Side-chain changes in a nanobody against a Pam3 gp18 domain protein

The target was a cyanophage baseplate Pam3 plug gp18 domain-containing protein from Bacillales, represented by this sequence: MTEEYIDIDKNEIPYSFEIELAGEVFEFEVNYNQAHDFFTLDLFKNGGALVVGEKLILNRPLFRNRIDIQLPKVQIIPLDRANSATRITYENLNETVFLYVGEPDE

The starting nanobody, numbered sequentially rather than by an antibody scheme, was this: QVQLQESGGGLVQPGGSLRLSCAASGYTISDYPMNWVRQAPGEGREWVSGIGSRYHQKYYADSVKGRFTIARDNVKNTLYLLMDSLKSDDTAVYYCARAERTTANLDEFDYWGQGTQVTVSS

All structures and binding effects described here were predicted by computation, not measured.

Trial 1 made the mutation Arg54Trp in the binder's CDR2, and predicted affinity fell sharply relative to the starting design, our initial baseline. Arg54 had rested against target Tyr5, hydrogen-bonded to it, and formed a salt bridge with target Asp7. With tryptophan, the binder could not be placed reliably. A large neutral ring was presumably a poor substitute for a flexible, positive side chain beside this acidic loop.

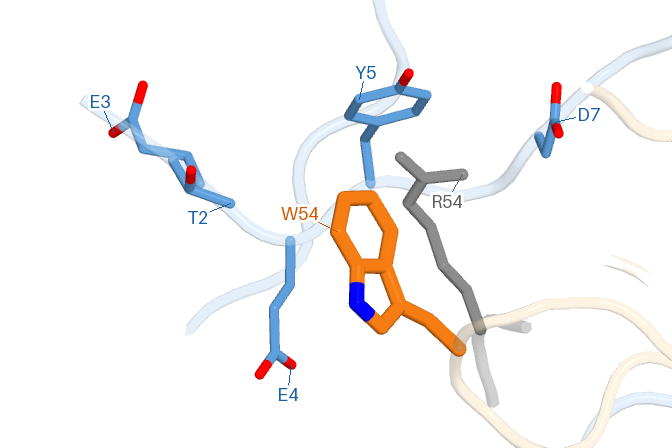
Arg54Trp is shown near target Glu4, Tyr5 and Asp7, with the old side chain gray, the new one orange and target residues blue. Each close-up shows one of several predicted models, with close polar atoms joined by dashes; the text goes by what most predictions agree on, which may be fewer bonds.

Trial 2 tried Arg54Phe, and this binder was predicted to underperform the baseline by a wide margin. Again, no trustworthy complex emerged. Phenylalanine could in principle lie against target Tyr5, but it cannot supply arginine's hydrogen bond or salt bridge, which suggested that packing alone was insufficient here.

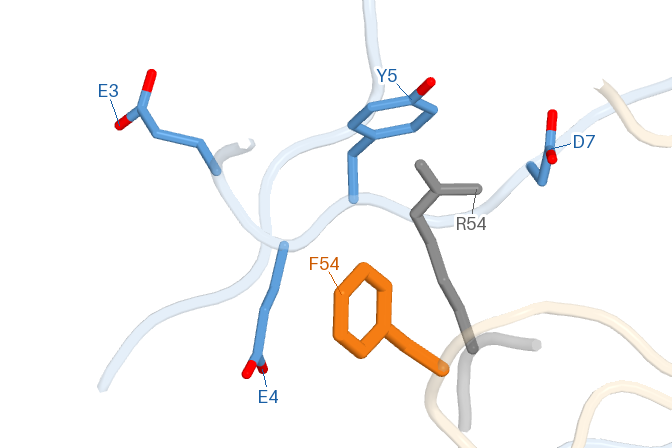
Arg54Phe is shown with target Glu3, Glu4, Tyr5 and Asp7.

After Gln57Tyr in trial 3, the binder was expected to bind far more loosely than the baseline. This CDR2 glutamine had nestled among target Asp7, Phe17 and Ile19 while hydrogen-bonding to the Asp7 backbone. The variant had no dependable binding arrangement, perhaps because a rigid ring could neither fit the same space nor reproduce that bond.

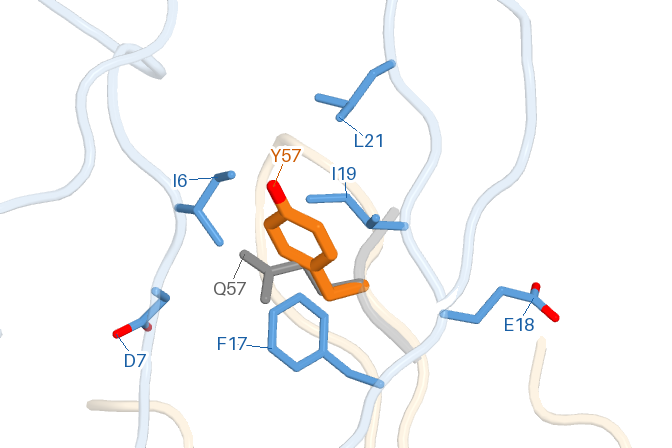
Gln57Tyr is laid onto the earlier design's pose, beside target Ile6, Asp7, Phe17 and Ile19.

Trial 4 moved to CDR3 with Ala104Arg, and predicted affinity increased over the baseline. Both side chains touched target Glu12, and elsewhere binder Lys58 gained packing against target Glu18. A long, positive side chain plausibly suited the glutamate at target position 12, although no salt bridge appeared in this comparison. The variant became the baseline.

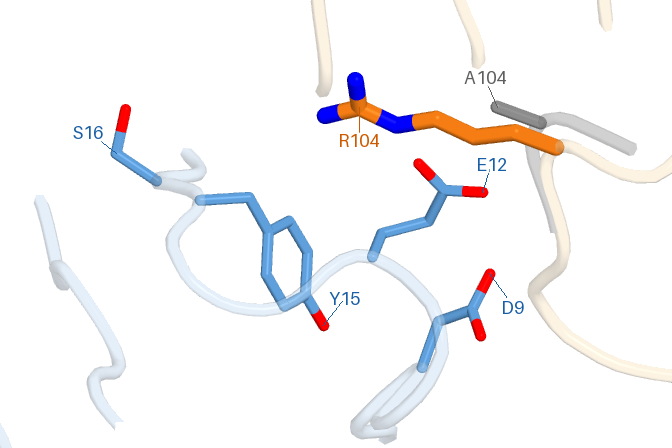
Ala104Arg is shown with target Asp9, Glu12, Tyr15 and Ser16.

In trial 5, the binder with Tyr55Arg/Tyr59Trp, both in CDR2, was predicted to underperform that new baseline. Tyr55 had lain against target Glu4, Tyr5, Ile6, Ile19, Leu21 and Val101, with its backbone hydrogen-bonded to that of Glu20. Arginine added a salt bridge to Glu4 but gave up Tyr5, Ile6, Leu21 and the backbone bond.

At binder position 59, tryptophan kept the packing against target Tyr15 and Phe17 but lost the tyrosine's hydrogen bond to the Asp7 backbone. Binder Lys58 also stopped packing against target Glu18. The new charge pair may have been a poor trade for hydrophobic contact, but the two mutations' effects could not be separated.

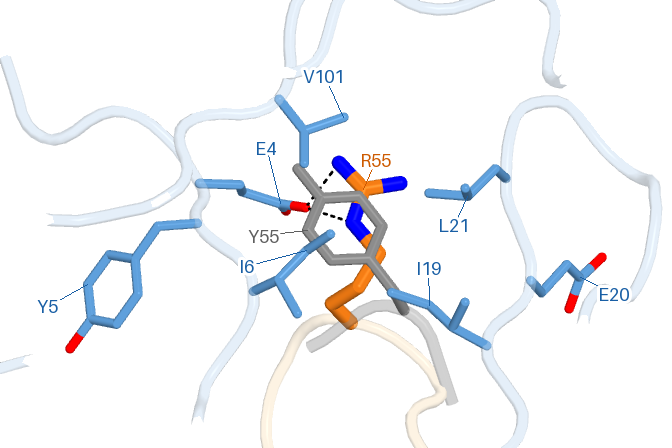
Tyr55Arg is shown among target Glu4, Tyr5, Ile19, Leu21 and Val101.

After Lys58Arg in trial 6, the binder was expected to bind about as before. This CDR2 position kept its main-chain hydrogen bond to the backbone of Glu18, on a target strand, while its packing against that residue gave way to a salt bridge. Either long, positive side chain seemed acceptable, and the baseline kept lysine.

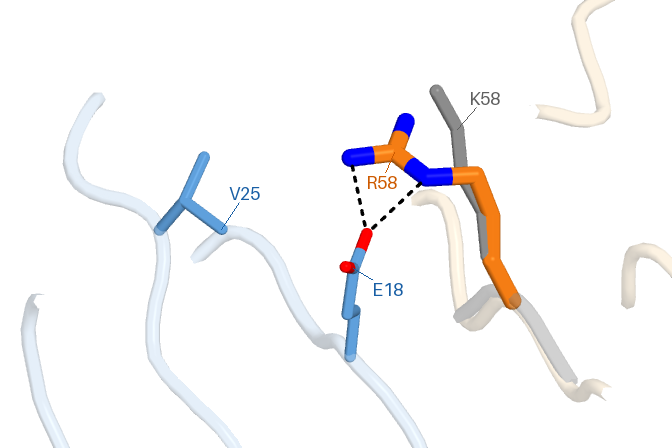
Lys58Arg is shown with target Glu18 and Val25.

Trial 7 introduced Arg101Thr in CDR3, and predicted affinity stayed near the baseline's. Neither residue made a persistent contact with the target, which probably explained why a change in both size and charge mattered so little. The mutation was not carried forward.

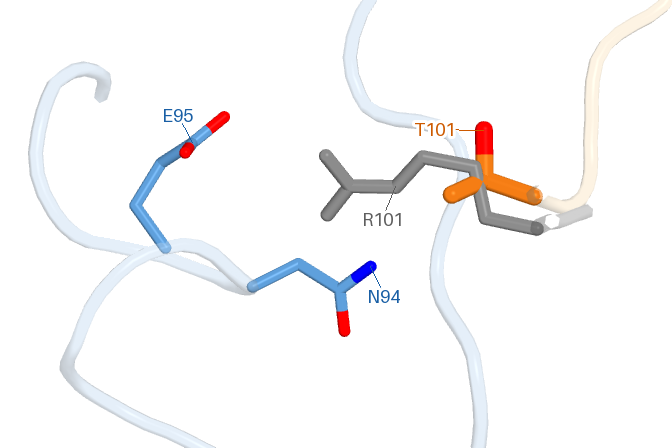
Arg101Thr is shown with target Asn94 and Glu95.

In trial 8, the binder with Arg54Ala was predicted to fall short of the baseline. In this baseline, Arg54 formed its salt bridge with target Glu4, while still packing against and hydrogen-bonding to Tyr5. Alanine only grazed those residues, and neighboring binder Tyr55 lost contact with target Ile6. A methyl group apparently lacked the reach and polarity to hold this loop.

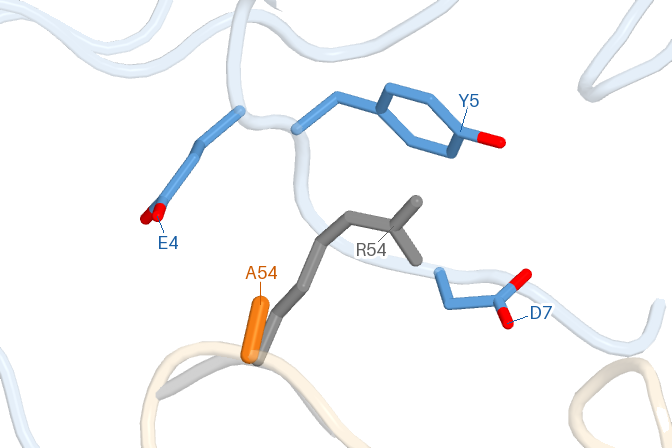
Arg54Ala is shown with target Glu4, Tyr5 and Asp7.

After Thr102Ile in trial 9, the binder was expected to bind much like the baseline. The CDR3 threonine had hydrogen-bonded to target Asp7, whereas isoleucine simply leaned against it. That hydrogen bond therefore seemed dispensable, or at least replaceable by packing. The baseline was unchanged.

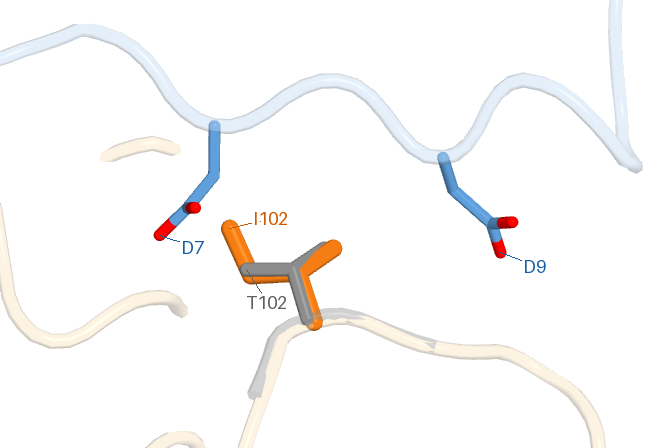
Thr102Ile is shown with target Asp7 and Asp9.

Trial 10 made Tyr55Thr, and predicted affinity dropped far below the baseline's. The tyrosine had stretched from the target's Glu4 to Ile6 loop across to the strand residues Ile19, Leu21 and Val101. With threonine, no convincing complex was found. Its short side chain probably could not cover that largely hydrophobic surface, which arginine had covered only in part.

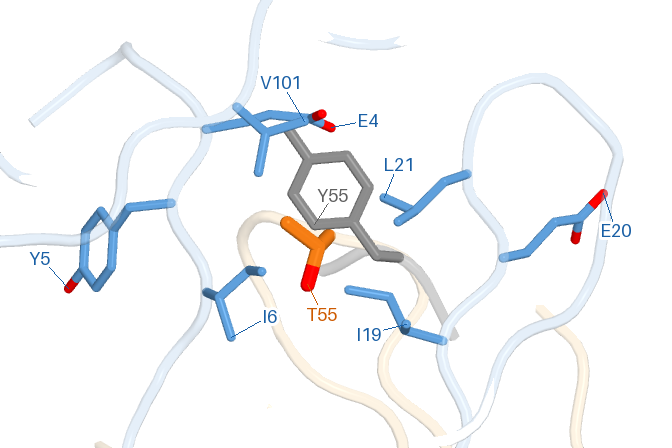
Tyr55Thr is shown among target Tyr5, Ile6, Ile19, Leu21 and Val101.

In trial 11, the binder with Lys58Asn was predicted to trail the baseline badly. Lysine had packed against target Glu18 and paired with its backbone, but the variant's position on the target was uncertain. Asparagine has the same main-chain atoms, so that bond alone did not explain the result. Since arginine had been tolerated, length, positive charge or a greater tendency to adopt an extended backbone may have mattered.

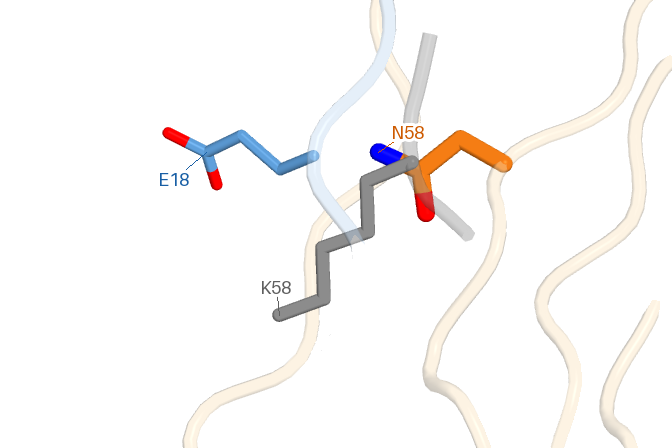
Lys58Asn is shown with target Glu18.

After Gln57Phe in trial 12, the binder was expected to bind much more loosely than the baseline. Phenylalanine had no polar group to replace glutamine's hydrogen bond to the target Asp7 backbone, and no reliable pose was obtained. Tyrosine had fared similarly, which suggested that this site did not welcome aromatic bulk, despite the hydrophobic target residues Phe17 and Ile19 nearby.

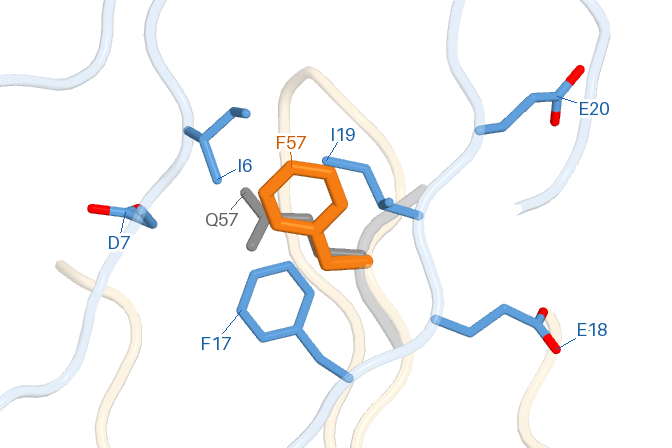
Gln57Phe is laid onto the earlier design's pose, beside target Ile6, Asp7, Phe17 and Ile19.

Trial 13 made Arg54Gly, and computed affinity decreased steeply from the baseline. Glycine left no side chain to engage target Glu4 or Tyr5, and the binding mode became uncertain. Lost charge and hydrogen bonding offered a common explanation for all four replacements here. Added backbone flexibility might explain why glycine cost more than alanine.

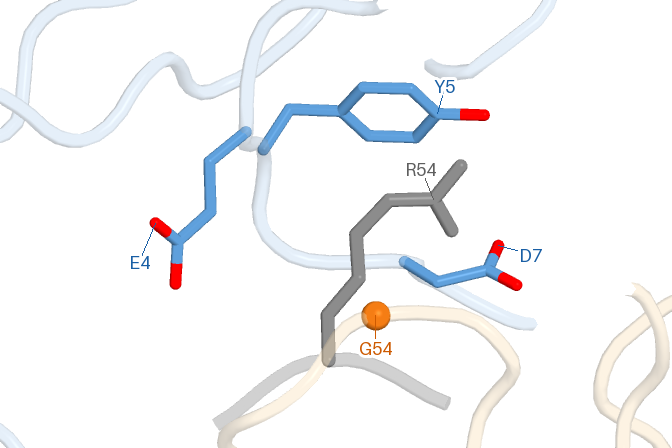
Arg54Gly is shown with target Glu4, Tyr5 and Asp7.

In trial 14, the binder with Tyr59Thr/Thr102His was predicted to outbind the baseline. In CDR2, the smaller Thr59 still met target Tyr15 and Phe17, though without the hydrogen bond to the Asp7 backbone. In CDR3, His102 rested against target Asp7 where threonine had hydrogen-bonded to it.

The surroundings shifted too. Binder Arg54 gained packing against target Glu4, and binder Thr103 gained a hydrogen bond to target Asp9, while binder Tyr55 and Lys58 lost their packing against target Ile6 and Glu18, respectively. The loops may have settled into a better overall fit, but neither mutation could be credited alone. Both joined Ala104Arg in the baseline.

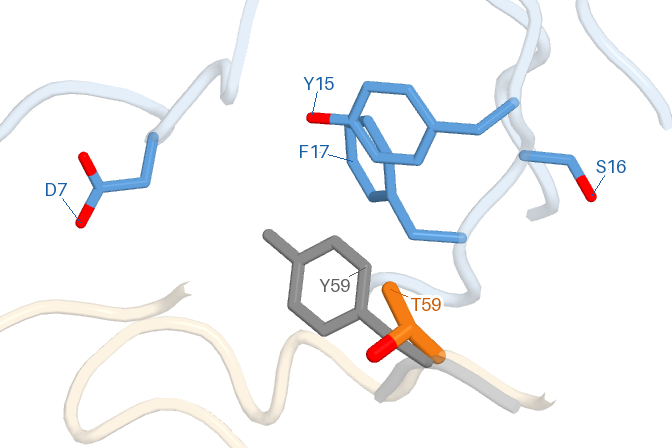
Tyr59Thr is shown with target Asp7, Tyr15, Ser16 and Phe17.

After Arg104Phe in trial 15, the binder was expected to bind more loosely than this updated baseline. By now, Arg104 both packed against and formed a salt bridge with Glu12, in a helical part of the target. Phenylalanine kept the packing, reached target Tyr15 and added a backbone hydrogen bond to target Asp9, but lost the charge pair. Arginine had now ranked above both alanine and phenylalanine, consistent with a preference for positive charge near this acidic patch, and it stayed.

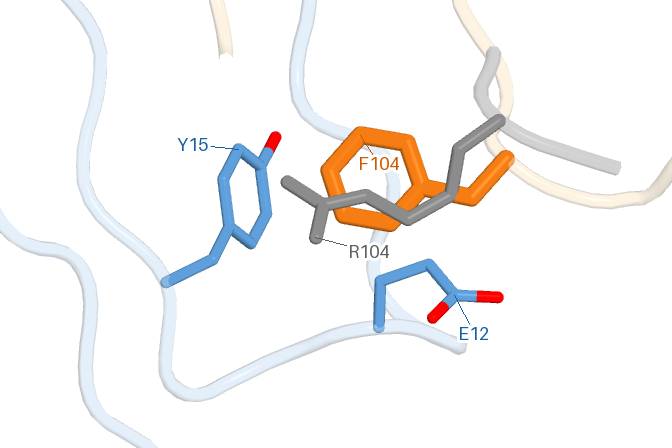
Arg104Phe is shown with target Glu12 and Tyr15.

Trial 16 introduced His56Asn in CDR2, and predicted affinity rose above the baseline's. Both residues hydrogen-bonded to target Glu20, so the contacts did not explain the gain. The compact amide may have made that bond with better geometry than the ring. Asn56 was carried into the baseline.

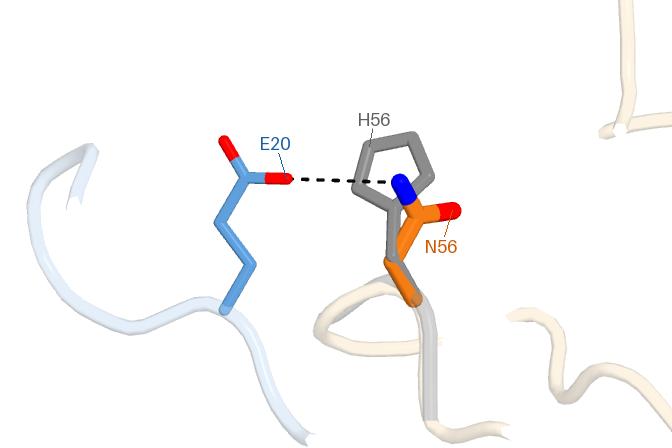
His56Asn is shown with target Glu20.

In trial 17, the binder with Asn56Ala was predicted to underperform that baseline severely. Alanine lost the hydrogen bond to target Glu20 and only brushed Glu18, Ile19 and Glu20. Binder Arg54 also lost a hydrogen bond to the target Tyr5 backbone. Smaller was therefore not simply better: the polar link shared by histidine and asparagine seemed important, and Asn56 remained.

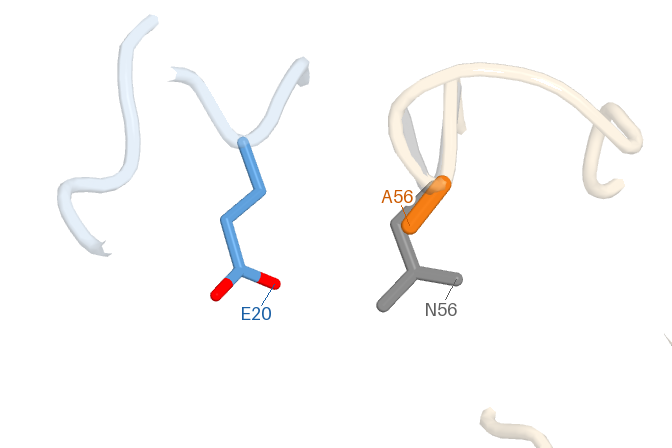
Asn56Ala is shown with target Glu20.

After His102Pro in trial 18, the binder was expected to bind more tightly than the baseline. Proline lay against target Asp7 as histidine had, and binder Arg104 actually lost its salt bridge to target Glu12, so the contacts offered no clear reason. Proline restricts the backbone and may have steadied CDR3 in a suitable shape. The mutation was kept.

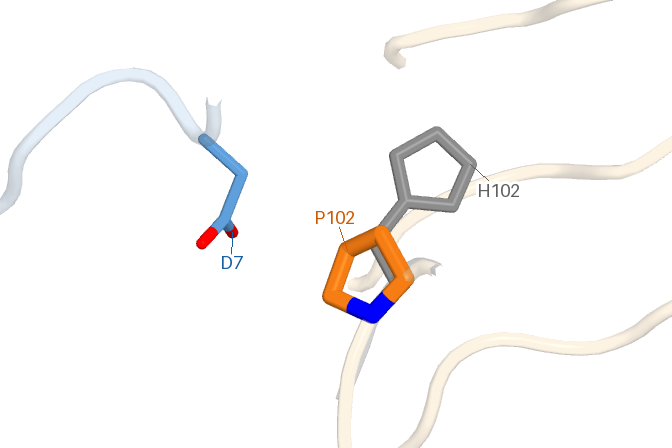
His102Pro is shown with target Asp7.

The best design overall thus carried His56Asn/Tyr59Thr/Thr102Pro/Ala104Arg relative to the start. It ranked far above the starting nanobody in predicted binding, and its interface was modelled with confidence. Beyond the CDRs, its unchanged framework residue Lys65 hydrogen-bonded to target Ser16 and formed a salt bridge with target Glu27.

Its sequence was: QVQLQESGGGLVQPGGSLRLSCAASGYTISDYPMNWVRQAPGEGREWVSGIGSRYNQKTYADSVKGRFTIARDNVKNTLYLLMDSLKSDDTAVYYCARAERPTRNLDEFDYWGQGTQVTVSS

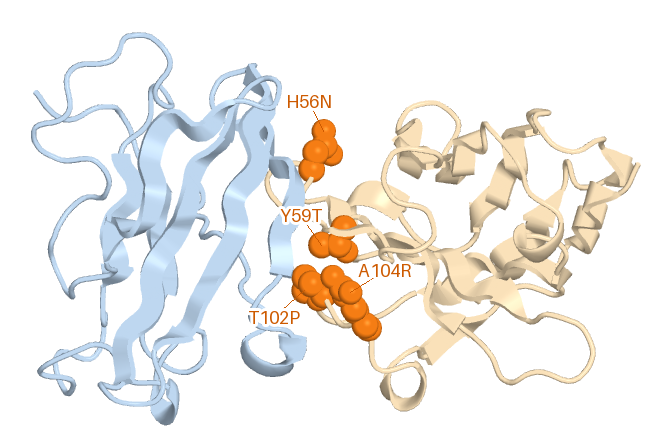
The whole final complex is shown with the target pale blue, the binder pale orange and the side chains that differ from the start as orange spheres.

So what did this target want from a binder? The predictions favored an interface carried by CDR2 positions 54 to 58. They favored arginine at 54 for the target's acidic loop around Tyr5, and tyrosine at 55 to cover target Ile19, Leu21 and Val101. Position 56 did best with a compact hydrogen-bonding partner for target Glu20, position 57 with glutamine reaching the target Asp7 backbone, and position 58 with a long, positive residue alongside target Glu18.

Around that core, the predictions favored proline at binder position 102 and arginine at 104, and accommodated threonine at 59, which was tested only in a pair. Position 101 seemed to matter little. They argued against neutral replacements at 54, aromatic rings at 57, short side chains at 55 or 58, removal of the polar group at 56, and phenylalanine in place of arginine at 104.